The target is a VRR-NUC domain-containing protein.

Target sequence: MKESEIERYFIWAVMRRGGVAYKFVSPTQRGVSDRVACMPNGETWFVELKTKEGRLAPLQKIFAAEMQRLNQNYICLWTTEGVDEWASRYDLTKMKQPTSSLNATEP

Starting binder: QNSLKYIILKPSKGVPESIVREFRELLRRVRGLYVPDIVKEASKLARERGYVAIAEPDGDTLYVFEVRKEELLQ

Computed backbone of the complex, before any changes:
Amino acid sequence: MKESEIERYFIWAVMRRGGVAYKFVSPTQRGVSDRVACMPNGETWFVELKTKEGRLAPLQKIFAAEMQRLNQNYICLWTTEGVDEWASRYDLTKMKQPTSSLNATEP
Amino acid sequence: QNSLKYIILKPSKGVPESIVREFRELLRRVRGLYVPDIVKEASKLARERGYVAIAEPDGDTLYVFEVRKEELLQ
């Protein structure tokens, strides 16, 4: 499976769960992740997409390490199964309500 | 990545054996979690010890790849 196909699958998986997977480009920093996924529960993830044969380039490792140092959510994904496992945190039946759930009235 | 068949720890050269043991124990304790949660736990331990734990593809396994402390930050 090509990396572009995994990335398209990721974008779709995010969108169907109410998020947006923005392309991430930094004019001043090389090695940034491919995507920034903003999820409706307020979580933000920096996501690198690879094939099973893919390796993080040195600058990509620097970015990953910096996100880890800064206590940010970062993950590298390389299969549709891995995308689905990550995205299951955001299945509508599993997603946490905002802390203001006092206004939530469900049958 | 699907329910990880194996989690294999590949410490970088120069990572002390005590740190490797801490990661091995952590990964044993969290083997039942989903991969994103495993990644978060490994990242937390790495940060607390001044290391980095990066998961890279190697076939169908998830690897925790400890990178040297200061070189990744420039």

Nothing here is measured: every structure and every effect on binding is a prediction.

## Position 66

What does changing the binder's E to L at position 66 do? It greatly enhances predicted binding, and this variant becomes the incumbent, the design to beat.

Neither residue at this third-strand site steadily touches the target, so the effect is presumably indirect. The binder shifts: its S3 and L4 reach target E85 and its Y34 meets target R89, while its E56 lets go of target L56 and K61.

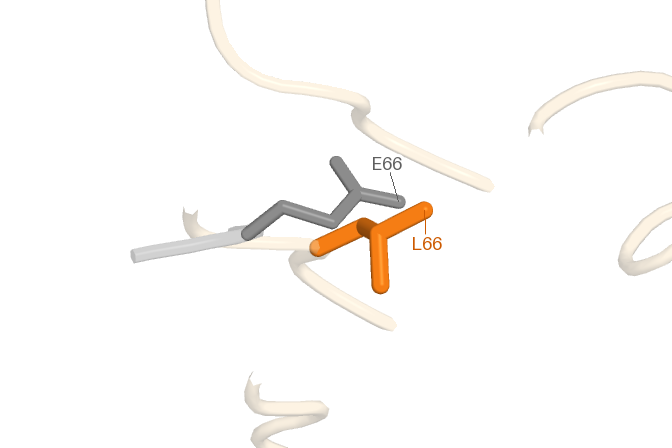
E to L at position 66, with the old side chain gray and the new one orange; target residues, blue in other close-ups, are too distant to draw. In every panel, a dashed line is a polar contact in that particular model; the text goes by what most predictions agree on, which may be fewer bonds.

## Position 37

What is the verdict on D to E at position 37? Strongly detrimental in the prediction, so the incumbent stays.

D37, in the binder's second helix, forms a salt bridge with target R89. Glutamate keeps the charge and adds just one carbon, yet the variant cannot be placed reliably on the target. The contacts don't explain why.

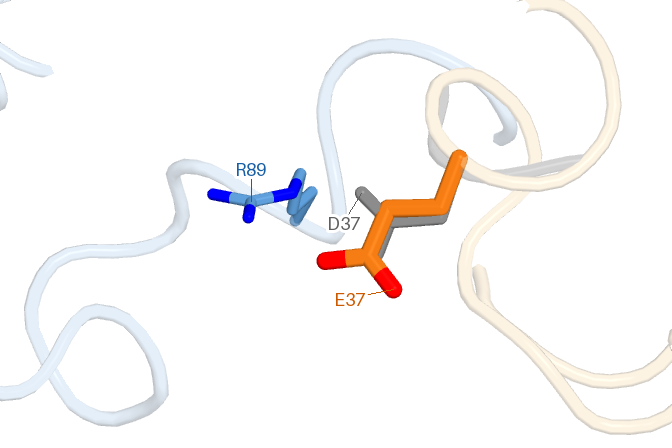
D to E at position 37, overlaid on the incumbent's pose beside target R89.

## Positions 59 and 72

With G to Q at position 59 and L to I at position 72, does binding tighten or loosen? It is predicted to loosen sharply.

The binder's loop residue G59 grazes target T79, E81 and G82, while its third-helix L72 rests against target K61. The variant has no convincing binding arrangement. Losing a flexible glycine or putting a beta-branched residue in a helix could each be responsible.

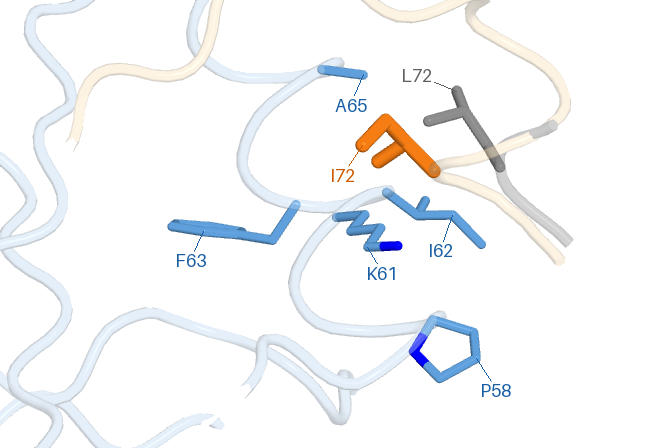
L to I at position 72, overlaid on the incumbent's pose near target K61, I62 and A65.

## Position 3

Would S to Y at position 3 disrupt binding? Yes, modelled binding suffers badly.

S3, in the binder's opening loop, hydrogen-bonds to target E85 through its backbone. Tyrosine could in principle do the same, but the binder's placement becomes uncertain, perhaps because the ring is hard to accommodate.

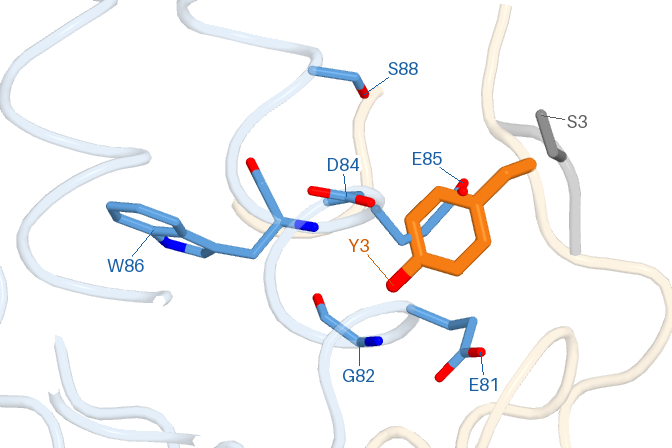
S to Y at position 3, overlaid on the incumbent's pose near target E81, D84 and E85.

## Position 67

Is binding preserved with V to Y at position 67? Preserved and improved, according to the prediction. Y67 joins L66 in the incumbent.

Valine on this third strand has no lasting target contact, whereas tyrosine reaches target K61. An aromatic ring is a good partner for lysine's long carbon chain, which may explain the gain. Binder I54 also settles against that lysine, and binder S3 adds a hydrogen bond to target E85.

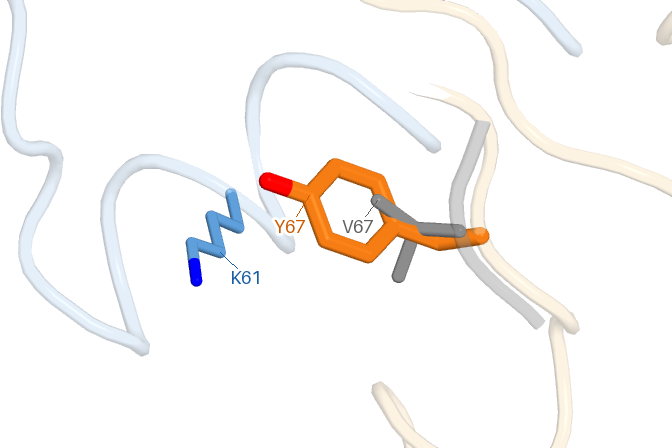
V to Y at position 67, with target K61.

## Position 39

What follows from V to L at position 39? Reduced binding is predicted, and valine stays.

From the binder's second helix, V39 leans on target W45. Leucine keeps that contact and adds target I75, but binder A55 loses its backbone hydrogen bond with target C76, and binder R47 its packing on target Q68. The larger side chain may nudge the surfaces out of alignment.

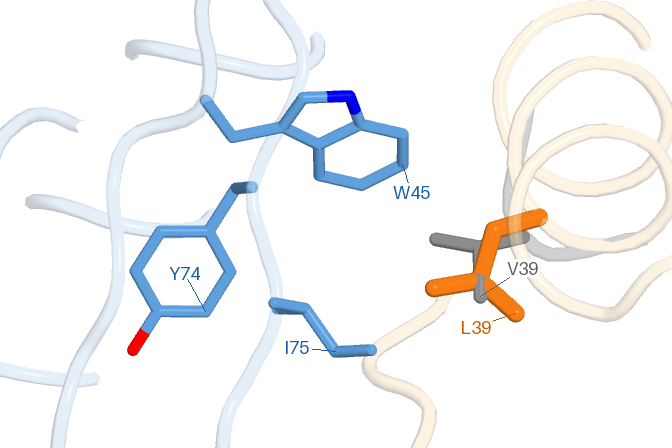
V to L at position 39, with target W45, Y74 and I75.

## Positions 35 and 54

How should we judge V to Y at position 35 with I to E at position 54? As highly detrimental to computed binding.

The binder's helical V35 touches target E85 and W86, and its second-strand I54 nestles among target L56, K61 and A64. No dependable complex emerges for the variant. Burying a charge in that largely greasy patch is a plausible cost, though the bulky tyrosine may also contribute.

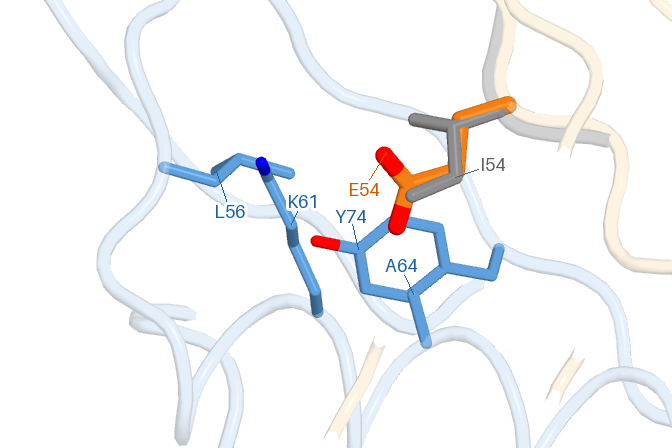
I to E at position 54, overlaid on the incumbent's pose among target L56, K61, A64 and Y74.

## Position 58

Does D to E at position 58 tighten or loosen binding? Seemingly neither, in the prediction, so the incumbent keeps D58.

Both residues lie against target W78 from the end of the binder's second strand. With charge and contact unchanged, the extra length appears to matter little.

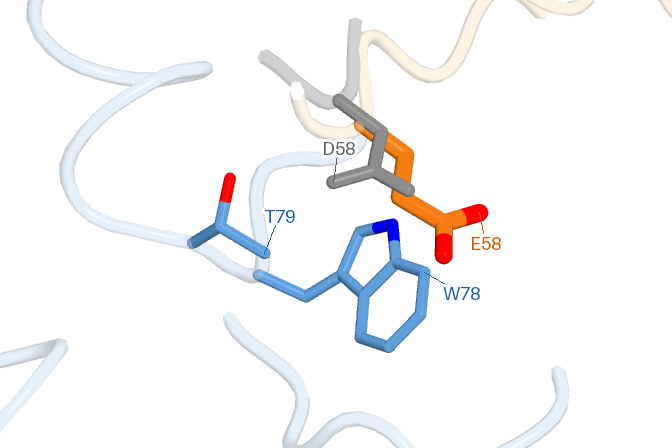
D to E at position 58, with target W78 and T79.

## Positions 47 and 56

Would R to H at position 47 with E to F at position 56 disrupt binding? Yes, predicted binding falls steeply.

R47, on the binder's second helix, hydrogen-bonds to target N71 and the backbone of Q68. The shorter histidine still touches target Q68 and R69 but makes neither bond. On the second strand, F56 adds target L56 and W78 to the existing C76 contact. The lost bonds may outweigh that packing, although neither mutation is tested alone.

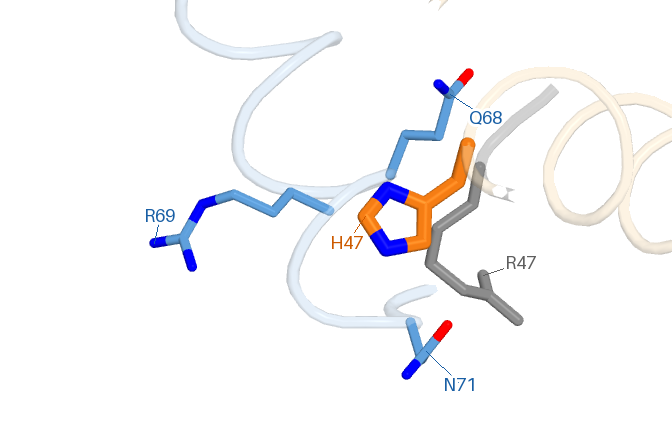
R to H at position 47, with target Q68, R69 and N71.

## Position 37 alongside Y67

Is binding preserved with D to E at position 37, now that the binder carries Y67? Yes, it is computed to be essentially unchanged. D37 stays.

Glutamate retains the salt bridge to target R89 and also packs against it. Either acid can evidently make this pairing, so the earlier collapse may reflect the surrounding design or uncertainty in the prediction.

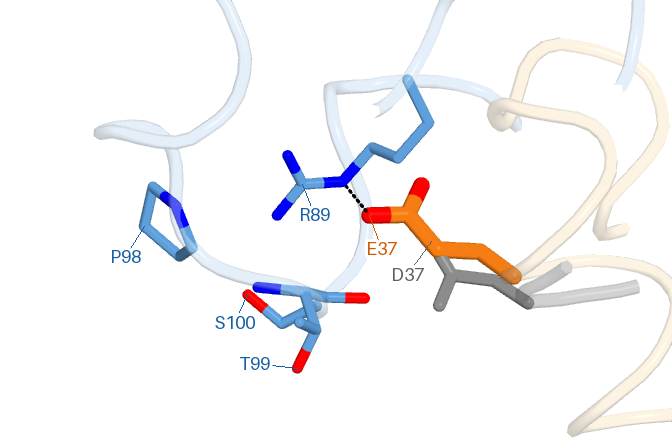
D to E at position 37, with target R89, P98, T99 and S100.

## Position 51

What is the consequence of Y to L at position 51? Weaker predicted binding.

This binder loop residue hydrogen-bonds to target Q68 through its backbone, as does its replacement. Binder R47 loses packing against target N71, while binder S43 gains some against target Q68. The ring may help position its neighbours, but the contacts offer no clear explanation.

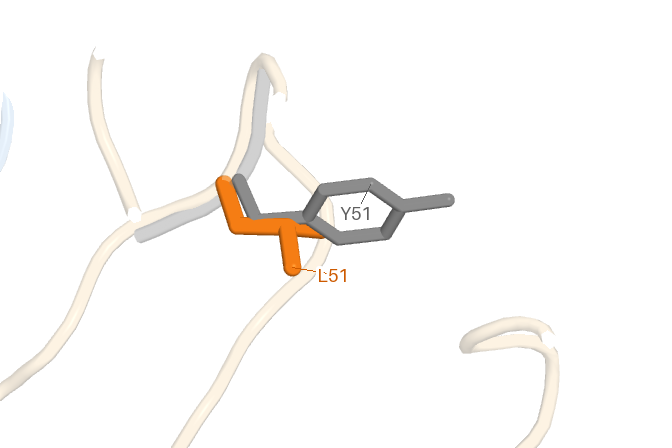
Y to L at position 51, with no target residue near enough to draw.

## Positions 36 and 55

What is the verdict on P to I at position 36 with A to L at position 55? Very detrimental to modelled binding.

In the binder's second helix, isoleucine keeps proline's contacts with target W45, W86, R89 and Y90. On the second strand, however, A55's backbone hydrogen bond with target C76 disappears, and L55 only skims the surface. Disturbed strand pairing is a reasonable suspect, though either mutation could be at fault.

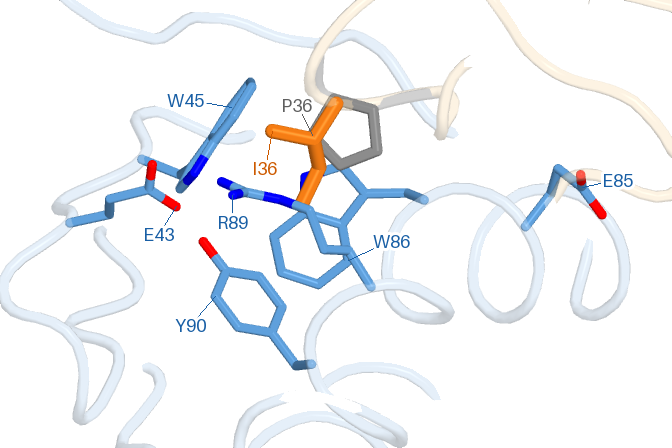
P to I at position 36, with target W45, W86, R89 and Y90.

## Positions 57 and 72

With P to L at position 57 and L to V at position 72, is binding tighter or looser? Much tighter, by the look of the prediction. Both mutations enter the incumbent.

P57, on the binder's second strand, sits against target I75, L77 and G82. Leucine contacts target L77, G82 and E85 and forms backbone hydrogen bonds with C76 and W78. Proline lacks a backbone NH, so replacing it plausibly extends the strand pairing.

Meanwhile, binder V72 touches target I62 as well as K61, and binder Y67 leaves that lysine. The credit cannot be divided between the two mutations.

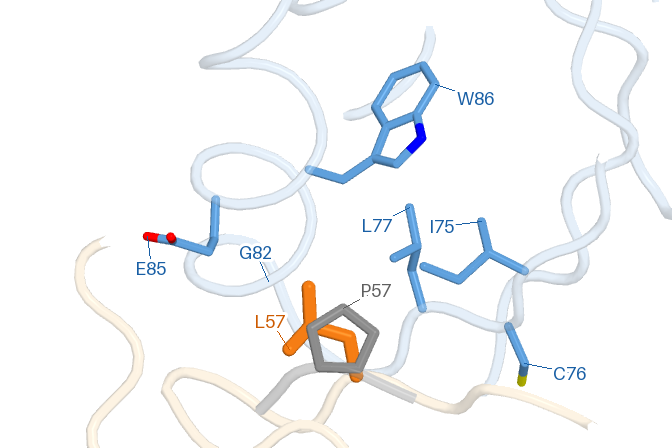
P to L at position 57, with target C76, L77, G82 and E85.

## Position 2

Would N to S at position 2 disrupt binding? No, computed binding looks undisturbed, and N2 stays.

In the binder's opening loop, asparagine only brushes target E85. Serine hydrogen-bonds to it, as does the backbone of binder L4. Such bonds may gain little because they compete with water.

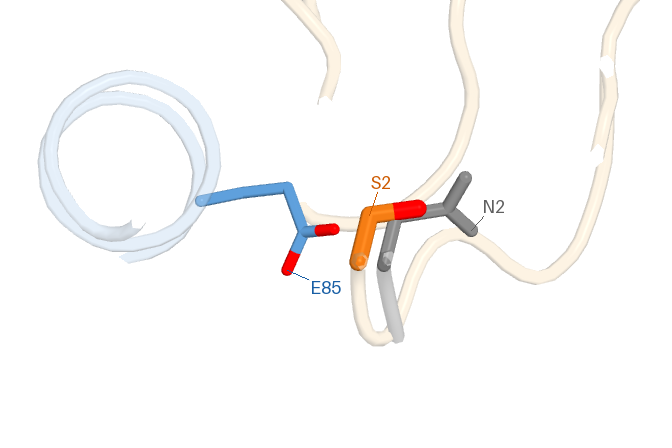
N to S at position 2, with target E85.

## Position 39 again

Is binding preserved with V to F at position 39? No, it is predicted to drop.

Phenylalanine keeps valine's contact with target W45 and reaches N73 and Y74. But binder K40 comes off target W45, and binder S43 loses its hold on target Q68. As with leucine, extra bulk here seems to cost contacts elsewhere.

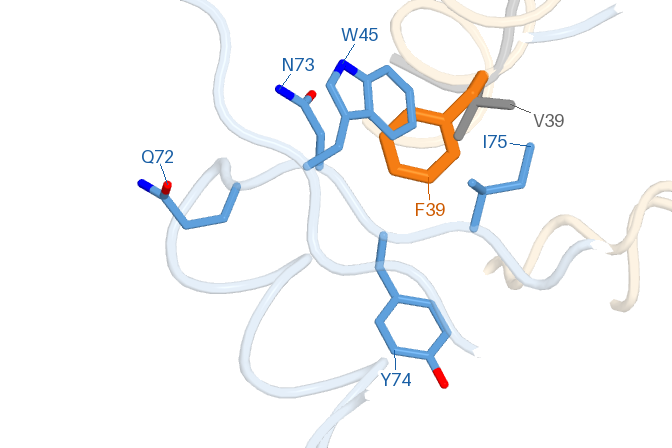
V to F at position 39, with target W45, N73 and Y74.

## Positions 35 and 40

What do V to K at position 35 and K to Y at position 40 do together? They greatly reduce predicted binding.

Both sit in the binder's second helix. K35 adds a salt bridge to valine's old partner, target E85, but binder S3 and L4 lose that residue. Y40 gives up lysine's salt bridge with target E43 and its packing on W45, scarcely reaching the target. The new charge pair apparently cannot cover the combined losses.

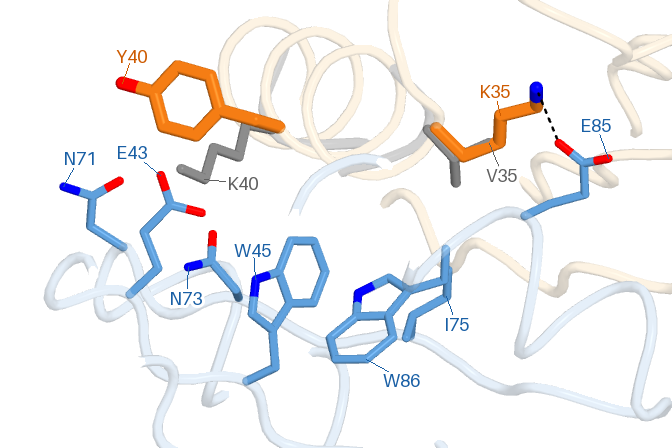
V to K at position 35 and K to Y at position 40, with target E43, W45, N73 and E85.

## Positions 57 and 58

And the verdict on L to F at position 57 with D to M at position 58? Neutral in the prediction, so the incumbent stands.

Binder F57 retains the backbone bonds to target C76 and W78, though it loses target L77, and binder M58 rests on target W78 as aspartate does. This suggests that strand pairing matters more here than the exact side chains.

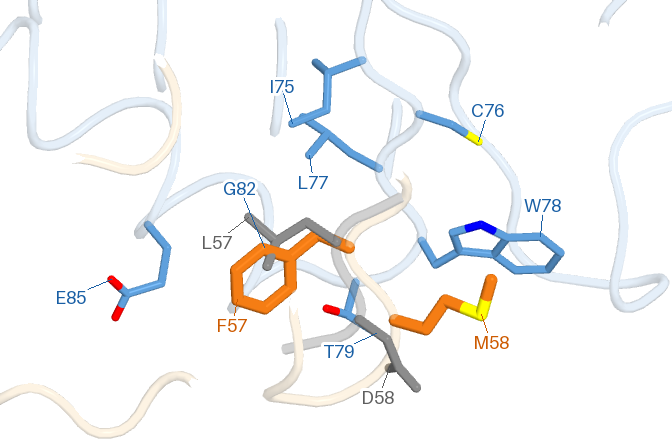
L to F at position 57 and D to M at position 58, with target C76, L77, W78 and E85.

## What this target wants

The best design carries P to L at position 57, E to L at position 66, V to Y at position 67 and L to V at position 72. It is predicted to bind far better than the start, with a confidently modelled interface.

Final binder: QNSLKYIILKPSKGVPESIVREFRELLRRVRGLYVPDIVKEASKLARERGYVAIAELDGDTLYVFLYRKEEVLQ

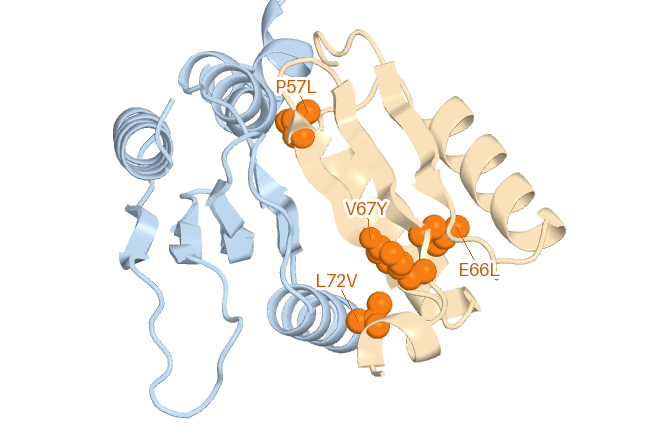
The final complex, with the target pale blue, the binder pale orange and the mutated side chains as orange spheres.

The predictions favor a binder strand that pairs with target C76 and W78, with a small alanine at 55, leucine or phenylalanine in place of proline at 57, and a hydrophobic I54 alongside. Position 58 is more forgiving.

On the binder's second helix, they favor compact V35, P36 and V39 against target E85, W86 and W45. Polar partners complete that face: an acid at 37 for target R89, lysine at 40 for target E43, and S43 and the long R47 for target Q68 and N71. Beyond it, they prefer leucine at 66 and tyrosine at 51 and 67, although none steadily touches the target in the final model.

The predictions argue against enlarging binder position 39 or placing tyrosine at 3. Less certainly, since these mutations come in pairs, they discourage a charge at 54, bulk at 35 or 55, and giving up K40 or R47.